Antibody variants against UPF0250 protein HI_0028

The target was UPF0250 protein HI_0028 from Pasteurellaceae.

Target sequence: MTIENDYAKLKELMEFPAKMTFKVAGINREGLAQDLIQVVQKYIKGDYIPKEKRSSKGTYNSVSIDIIAENFDQVETLYKELAKVEGVKMVI

Starting antibody Fv, numbered sequentially along each chain: VH: QVQLVQSGAEVKKPGASVKVSCKASGYTFTGHFMHWVRQAPGQGLEWMGRIYAESGGTKYAPRLQDRVTMTRDTSTSTVYMELSSLRSEDTAVYYCARLTNAENAYWGQGTTVTVSS VL: DVVMTQSPLSLPVTLGQPASISCKSSQSLYSIQLGQLLNWFQQRPGQSPRRLIYRGTKRASGVPDRFSGSGSGTDFTLKISRVEAEDVGVYYCMQRVEVPDTFGQGTRLEIK

Predicted structure:
């Protein structure tokens, strides 16, 4: 995923402040959701309750985190930083 | 308190241009899009385009894109919409509007533009 | 262009009775990050529009709770649980998924 190409359309849709969802697909490992929340907390303080869904075979986990972004720089930073978390395969 | 205040009514002849201003206050101007929407007498709402205040980047309705130009001045928190080669069909009330995904939308008071021969 | 179709276009209603307005889009208005990108606006006679509903179902600040939005994807509904005299006006749905942003034709609500 090239960060600039993958969110250019999203940038055209967003006005701020914006409530949005990050959906993160990754390997099913202990602490994935907690690590993702730590990244979000670093840039946007808040009380986050991630929503998790497992793949049918249990190999992967999908973690959804609702945030309120104040500007697109926060959105861009979170796409970049969430993608760096161990075991993450895709950030939507 | 958010306010969008537009310039006054205009009367124009066919072939002329009109430039309507929209001055914003009560929020961080640069962080938002400003939309322009027009309404011909007795008709519905027609989206004309939008501008992002920080970058000046624009998107226009395809049927107007060769005649419409939107600009902004961040030092005065003002957006401008210019429509050229006016026709009688361009007679309308022109609105600026701030639309957000999270909370309130705000509309200017409207600017009546009359194009008559 | 995304076509937005409202029905009915004219809606006479008795005071205190419910009203319902349909808006159908020619393509899905769903964004995984942002939800249903559908707005409802009210325009009272002689006034600028105001937003009633954003993201398909969320009431804007200051909008009475007798207004509610529902639906998803391509089918959306605005409901007024008990119509009041101040509700007279024209109601528009609007999509923001694809440029150009588009409105429905409007539904004129009148007291009969």
């Amino acid at each position: 995923m090239t960060i600039e190409n993958d969110y250019a359309k999203l940038k055209e849709l967003m006005e701020f402040p914006a409530k949005m969802t990050f959906k993160v697909a990754g390997i099913n490992r202990e602490g994935l959701a907690q690590d993702l929340i730590q990244v979000v907390q670093k840039y946007i303080k808040g009380d986050y309750i991630p929503k998790e869904k497992r793949s049918s075979k249990g190999t992967y986990n999908s973690v959804s985190i609702d945030i309120i972004a104040e500007n697109f720089d926060q959105v861009e930073t979170l796409y970049k930083e969430l993608a760096k978390v161990e075991g993450v395969k895709m950030v939507i | 308190q958010v306010q969008l205040v537009q310039s006054g009514a205009e009367v124009k002849k066919p072939g002329a241009s009109v430039k309507v201003s929209c001055k914003a206050s009560g929020y961080t101007f640069t962080g938002h899009f400003m939309h322009w929407v027009r309404q011909a007498p007795g008709q519905g709402l027609e989206w004309m385009g939008r501008i992002y205040a920080e970058s000046g980047g624009t998107k226009y309705a395809p049927r107007l894109q060769d005649r419409v130009t939107m600009t902004r001045d961040t030092s005065t928190s003002t957006v401008y919409m210019e429509l050229s080669s006016l026709r009688s069909e361009d007679t309308a009330v022109y609105y600026c509007a701030r639309l957000t995904n999270a909370e309130n939308a705000y509309w200017g008071q409207g600017t009546t533009v009359t194009v008559s021969s | 262009d995304v076509v937005m179709t409202q029905s009915p276009l004219s809606l006479p209603v008795t005071l205190g009775q419910p009203a319902s307005i349909s808006c159908k889009s020619s393509q899905s208005l769903y964004s995984i990050q942002l939800g249903q990108l559908l707005n409802w606006f009210q325009q009272r006679p002689g006034q600028s529009p105001r937003r009633l509903i954003y993201r398909g179902t969320k009431r804007a600040s200051g909008v009475p709770d007798r207004f509610s939005g529902s639906g998803s994807g391509t089918d959306f509904t605005l409901k007024i649980s008990r119509v009041e005299a101040e509700d007279v006006g024209v109601y528009y749905c609007m999509q923001r998924v694809e440029v150009p942003d588009t409105f429905g034709q409007g539904t004129r609500l009148e007291i009969k």

All structures and outcomes here were computed predictions, untested by experiment.

Trial 1 changed heavy-chain asparagine 104 to serine. The asparagine, in CDR-H3, had no consistent contact with the target. The variant ranked lower than the starting design, which remained the baseline. It could not be placed reliably on the target, so contacts offered no explanation.

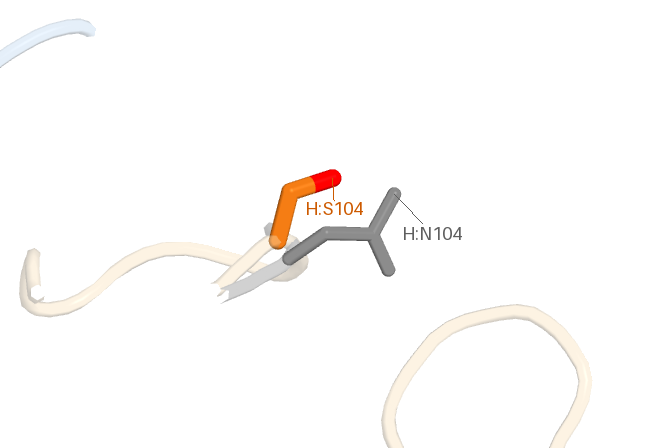
Heavy-chain asparagine 104 to serine, with the old side chain gray and the new one orange; target residues, blue in close-ups, were too distant to draw. These views use one predicted model apiece and draw its polar contacts as dashes; the text goes by what most predictions agree on, which may be fewer bonds.

Trial 2 combined light-chain isoleucine 32 to proline with light-chain arginine 96 to methionine. The isoleucine had rested against target Ile92, and the arginine had formed a salt bridge with target Glu15. The pair ranked higher and became the baseline. In a shifted pose, Pro32 only grazed Ile92, while Met96 lay against target Leu13 and made a backbone hydrogen bond to target Lys9. Heavy-chain Phe33 and Tyr52 also met target Lys11. The rearrangement may have supplied the gain, but neither replacement could be credited alone.

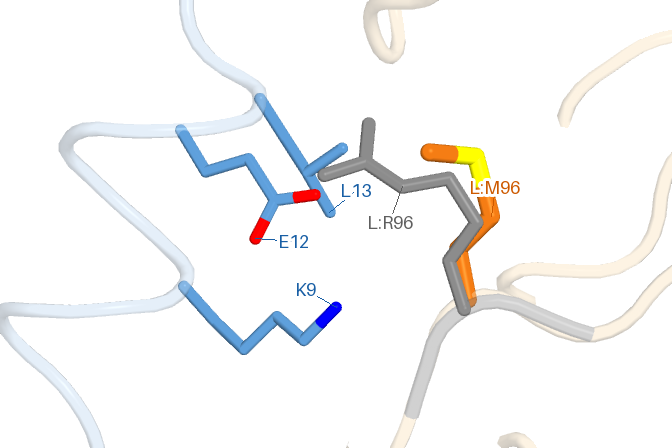
Light-chain arginine 96 to methionine, with target Lys9, Glu12 and Leu13.

Trial 3 changed heavy-chain threonine 100 to histidine and asparagine 101 to valine. Both original residues had touched target Leu13, and the threonine had hydrogen-bonded to target Glu15. The variant ranked far lower and was dropped. No dependable pose emerged; perhaps a bulky ring beside a branched, nonpolar side chain distorted CDR-H3.

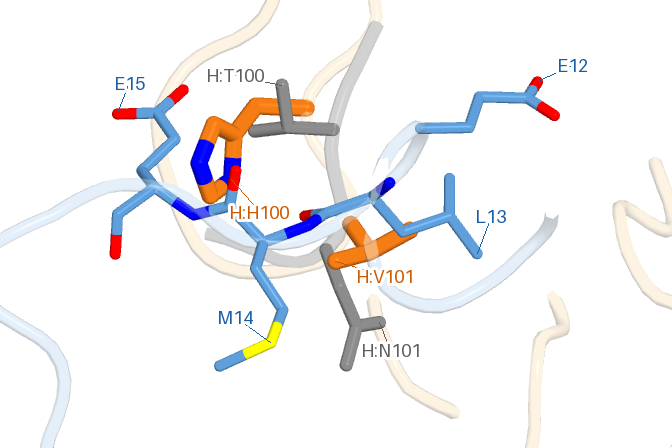
Heavy-chain threonine 100 to histidine and asparagine 101 to valine, with target Glu12 through Glu15.

In trial 4, the replacements were light-chain glutamine 33 to methionine and glutamate 98 to aspartate. The glutamine had nestled against target Leu10 and Ile92, while the glutamate had brushed target Lys9. This combination underperformed the baseline in silico. Met33 turned instead to target Asp6 and Tyr79, and Asp98 made no lasting contact. Leaving the original hydrophobic contacts or shortening the acidic side chain could have been responsible.

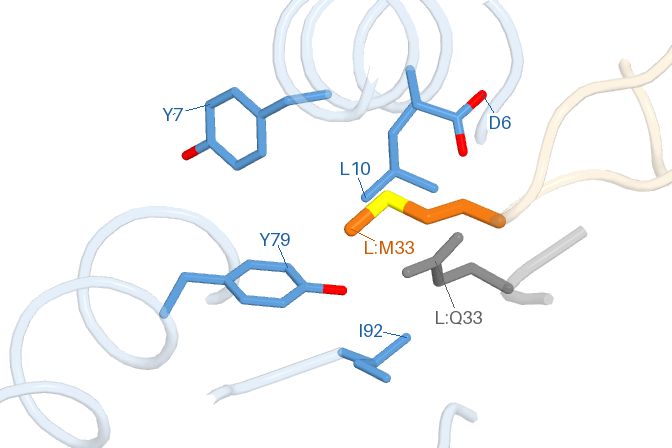
Light-chain glutamine 33 to methionine, with target Asp6, Leu10, Tyr79 and Ile92.

Trial 5 paired heavy-chain phenylalanine 33 to lysine with light-chain valine 99 to leucine. The phenylalanine had leaned on target Lys11 and Glu12, and the valine had just reached target Lys9. Together they were predicted to strengthen binding, and both were carried forward. The pose shifted again: Lys33 formed a salt bridge with Glu12, hydrogen-bonded to its backbone and lay along target Glu15. Leu99 also reached Glu12, and light-chain Gln33 paired backbones with target Thr21. A positive charge plausibly suited this acidic patch, though the leucine may have shared in the gain.

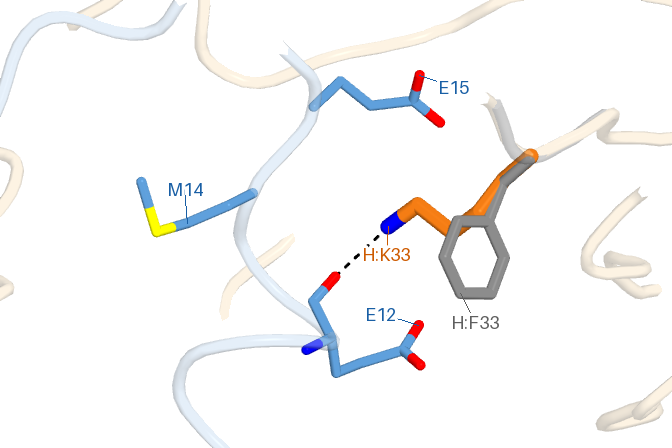
Heavy-chain phenylalanine 33 to lysine, with target Glu12, Met14 and Glu15.

Trial 6 tested heavy-chain arginine 50 to leucine and light-chain tyrosine 30 to arginine. Arg50 had held a salt bridge with target Glu12, whereas Tyr30 had no regular target partner. Predicted binding weakened sharply, so the baseline stood. The variant's pose was uncertain. Removing a charge partner for Glu12 was a plausible cause, but the added arginine could also have mattered.

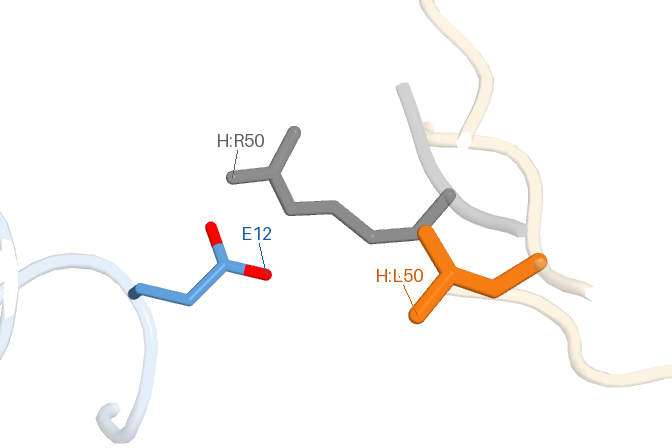
Heavy-chain arginine 50 to leucine, with target Glu12.

Trial 7 changed light-chain proline 32 to alanine and glutamate 98 to aspartate. The proline had skimmed target Thr21 and Ile92, and in this baseline the glutamate had a salt bridge with target Lys9. The pair ranked far lower and was not kept. The shorter Asp98 lost that bridge, and Ala32 only brushed Ile92. Nearby, light-chain Gln33 lost its backbone bond to Thr21 and light-chain Leu34 left target Met20, suggesting that the rigid proline had helped position its neighbors.

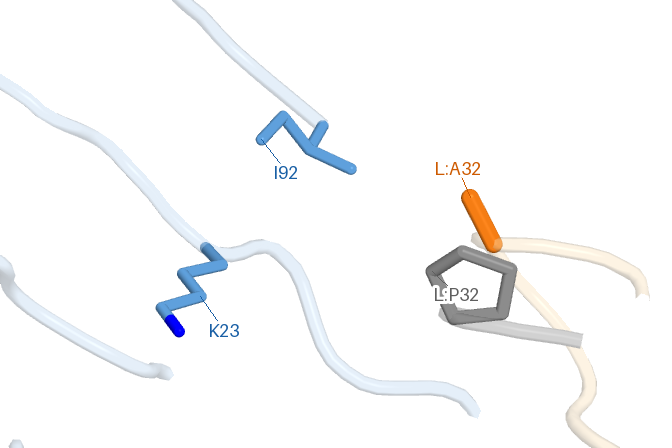
Light-chain proline 32 to alanine, with target Lys23 and Ile92.

Trial 8 made a single replacement, light-chain methionine 96 to arginine, restoring the starting residue. By then the methionine had only marginal contact with target Leu13. The variant outperformed the baseline by a wide margin in silico and took its place. Arg96 formed a salt bridge with target Glu15 and hydrogen-bonded to the Leu13 backbone, while heavy-chain His32 and Thr100 gained contact with target Phe16. Arginine probably excelled because it could serve both a carboxylate and a backbone carbonyl. Methionine's place in a favored pair in trial 2 had never shown that it helped by itself.

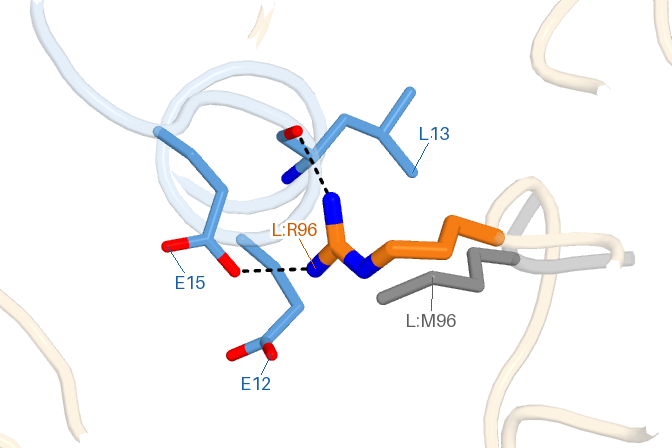
Light-chain methionine 96 to arginine, with target Glu12, Leu13 and Glu15.

Trial 9 changed heavy-chain lysine 33 to phenylalanine and tyrosine 52 to aspartate. The lysine had engaged target Glu12, Met14 and Glu15, and the tyrosine had hydrogen-bonded to the backbone of target Lys11. The replacements were predicted to weaken binding greatly and were discarded. The pose moved, with Phe33 against Lys11 and Glu12 and Asp52 in a salt bridge with Lys11. That bridge apparently could not offset losing the lysine's bonds and the hold of heavy-chain His32 on target Phe16.

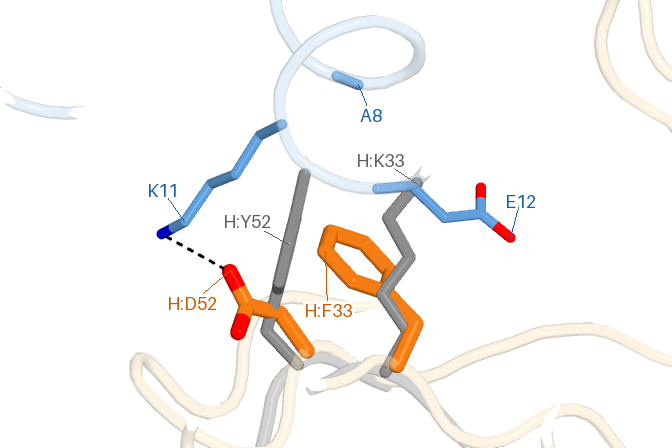
Heavy-chain lysine 33 to phenylalanine and tyrosine 52 to aspartate, with target Ala8, Lys11 and Glu12.

Trial 10 changed light-chain leucine 34 to aspartate. The leucine had sat among target Leu10, Leu13, Met14 and Met20. This variant ranked far below the baseline. It had no trustworthy pose, but the likely problem was the cost of stripping water from a charged group to bury it among hydrophobic side chains.

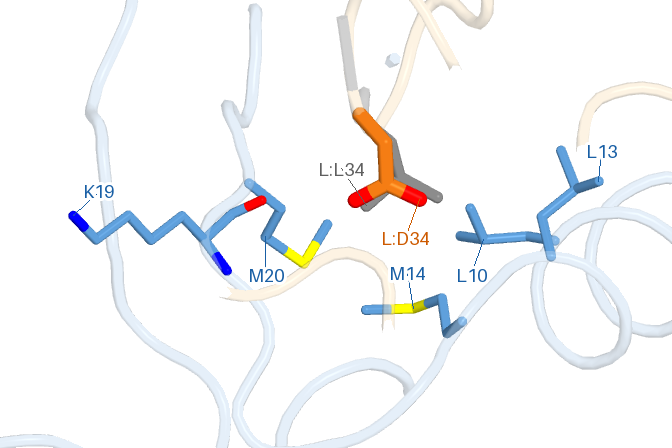
Light-chain leucine 34 to aspartate, with target Leu10, Leu13, Met14 and Met20.

In trial 11, the replacement was light-chain glutamate 98 to tryptophan. The glutamate no longer had a consistent target contact. The variant underperformed in silico and was set aside. Trp98 scarcely reached target Lys9, and heavy-chain Lys33 lost its salt bridge with target Glu12. The large ring seemed to add little while unsettling contacts elsewhere.

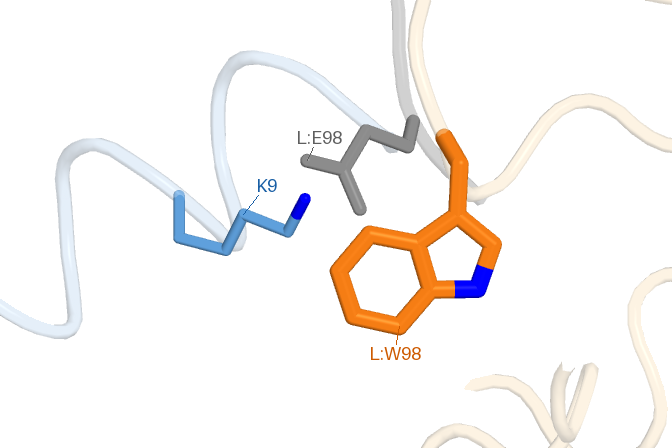
Light-chain glutamate 98 to tryptophan, with target Lys9.

Trial 12 combined heavy-chain histidine 35 to aspartate with light-chain arginine 96 to histidine. Both original residues had bonded to target Glu15, and the arginine also to the backbone of target Leu13. Much weaker binding was predicted, leaving the baseline unchanged. Asp35 found no stable partner, and His96 only grazed Leu13 and Glu15. The aspartate may have repelled Glu15, while a shorter, mostly neutral histidine was probably a poor stand-in for arginine.

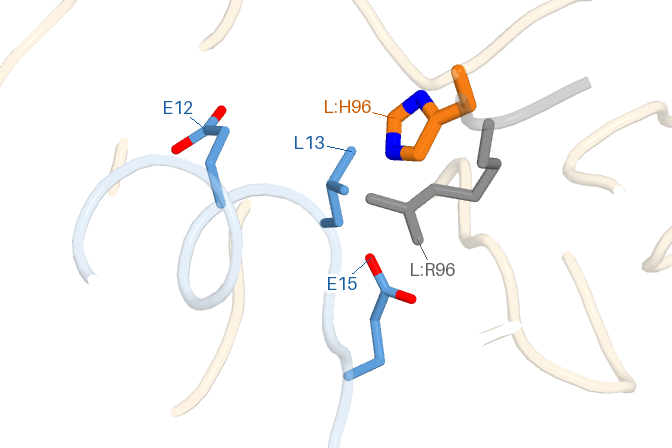
Light-chain arginine 96 to histidine, with target Glu12, Leu13 and Glu15.

Trial 13 tested heavy-chain asparagine 101 to aspartate and light-chain leucine 34 to phenylalanine. The asparagine had made backbone hydrogen bonds with target Glu15, Pro17 and Lys19, and the leucine had occupied the target's hydrophobic patch. The pair ranked far lower and was dropped. Both new residues kept most or all of the old contacts, which therefore explained little. Light-chain Gln33 did lose target Met20 and Thr21, hinting at crowding by the ring, and the new negative charge near Glu15 may also have been costly.

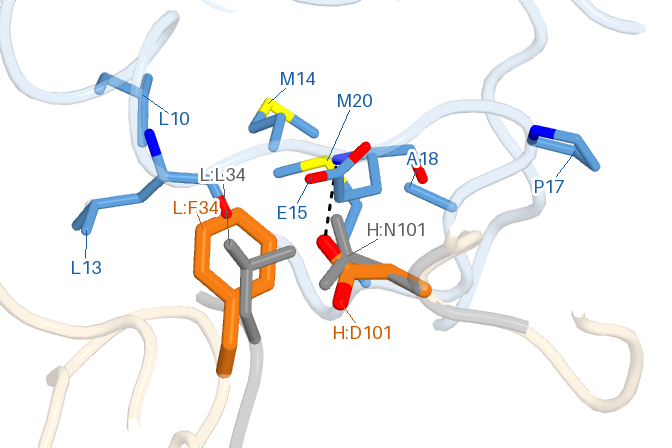
Heavy-chain asparagine 101 to aspartate and light-chain leucine 34 to phenylalanine, with target Leu10, Leu13, Met14, Glu15 and Met20.

Trial 14 changed heavy-chain lysine 33 to arginine. The lysine had a salt bridge with target Glu12 and hydrogen bonds to the nearby target backbone. The two designs ranked about level, and lysine stayed. Arg33 preserved those hydrogen bonds, added the backbone of target Lys11 and moved its salt bridge to target Glu15. Either long, positive side chain appeared to suit the site.

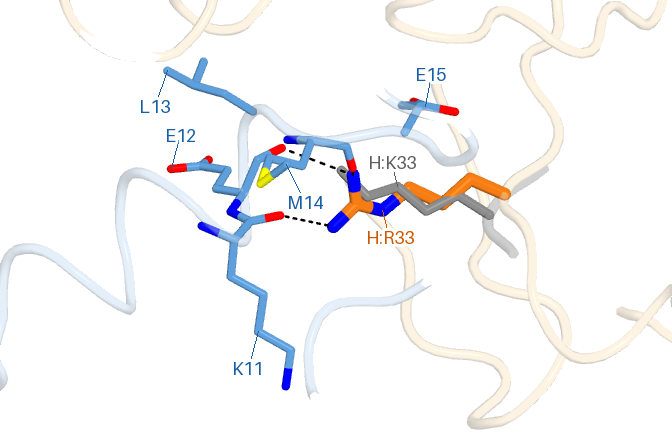
Heavy-chain lysine 33 to arginine, with target Lys11 through Glu15.

Trial 15 changed light-chain glutamine 33 to leucine. The glutamine had touched target Leu10, Met20 and Ile92, paired backbones with target Thr21 and hydrogen-bonded to target Tyr79. In silico, the variant underperformed the baseline severely. Leu33 lost the Tyr79 bond, although it kept the other contacts and added target Phe22. Heavy-chain Lys33 also lost its salt bridge. The glutamine's polar tip seemed to be worth more than extra hydrophobic contact.

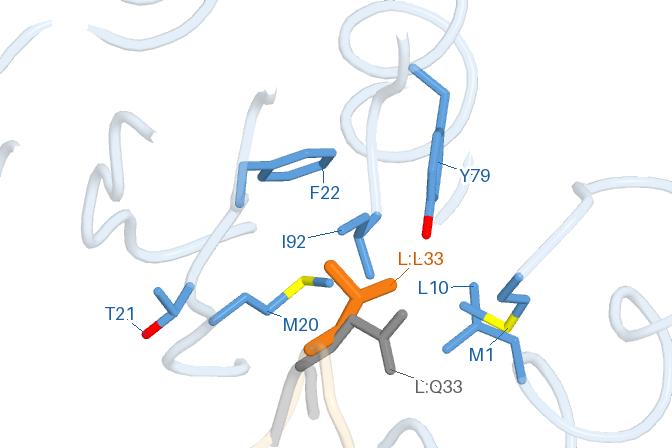
Light-chain glutamine 33 to leucine, with target Leu10, Met20, Thr21, Phe22, Tyr79 and Ile92.

Trial 16 paired light-chain leucine 37 to isoleucine with light-chain valine 97 to proline. The leucine had pressed against target Leu13, which the valine met only lightly. The variant ranked lower and was not retained. Both contacts survived, but light-chain Leu34 lost target Leu10. A subtle change in loop shape was possible, though the contacts left the cause unclear.

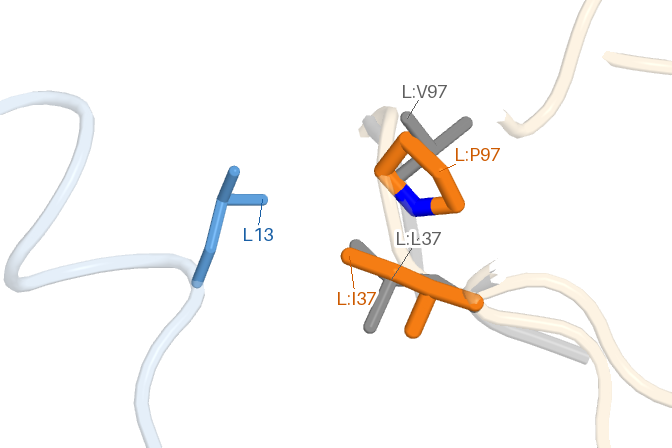
Light-chain leucine 37 to isoleucine and valine 97 to proline, with target Leu13.

Trial 17 changed light-chain arginine 96 to methionine and valine 97 to aspartate. The arginine had linked target Glu15 and the backbone of target Leu13, and the valine had brushed Leu13. These replacements were predicted to weaken binding greatly, and the baseline held. No reliable pose was found. Losing arginine was a likely cause given trial 8, although the aspartate's effect was not isolated.

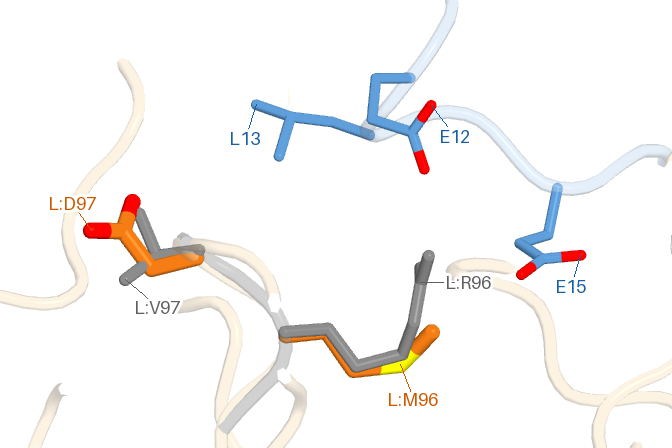
Light-chain arginine 96 to methionine and valine 97 to aspartate, with target Glu12, Leu13 and Glu15.

The best design overall came from trial 8 and ranked far higher than the start. Its net replacements were heavy-chain phenylalanine 33 to lysine, light-chain isoleucine 32 to proline and light-chain valine 99 to leucine, and its interface was predicted with confidence.

Final sequence: VH: QVQLVQSGAEVKKPGASVKVSCKASGYTFTGHKMHWVRQAPGQGLEWMGRIYAESGGTKYAPRLQDRVTMTRDTSTSTVYMELSSLRSEDTAVYYCARLTNAENAYWGQGTTVTVSS VL: DVVMTQSPLSLPVTLGQPASISCKSSQSLYSPQLGQLLNWFQQRPGQSPRRLIYRGTKRASGVPDRFSGSGSGTDFTLKISRVEAEDVGVYYCMQRVELPDTFGQGTRLEIK

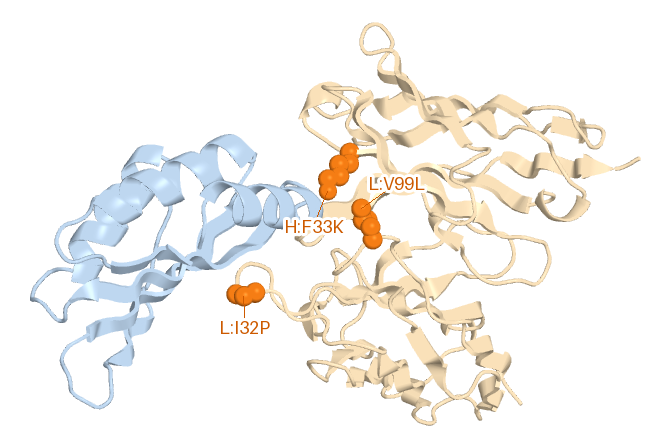
The final complex, with the target pale blue, the antibody pale orange and side chains that differ from the start as orange spheres.

The predictions favored a binder that surrounded target Glu12 and Glu15 with positive charges and hydrogen-bond donors. That meant arginine at light-chain 96 and lysine or arginine at heavy-chain 33, supported by heavy-chain His35 and Arg50. Heavy-chain His32, Thr100 and Asn101 followed the target from Met14 to Lys19, partly through its backbone, although none was tested alone.

On the target's hydrophobic patch of Leu10, Leu13, Met14 and Met20, the predictions favored leucine at light-chain 34. Beside it they preferred glutamine at light-chain 33, whose amide reached target Tyr79, perhaps steadied by light-chain Pro32. They argued against putting a negative charge in that patch, making the glutamine nonpolar, adding a bulky ring at light-chain 98 or removing the positive partners of the target's glutamates.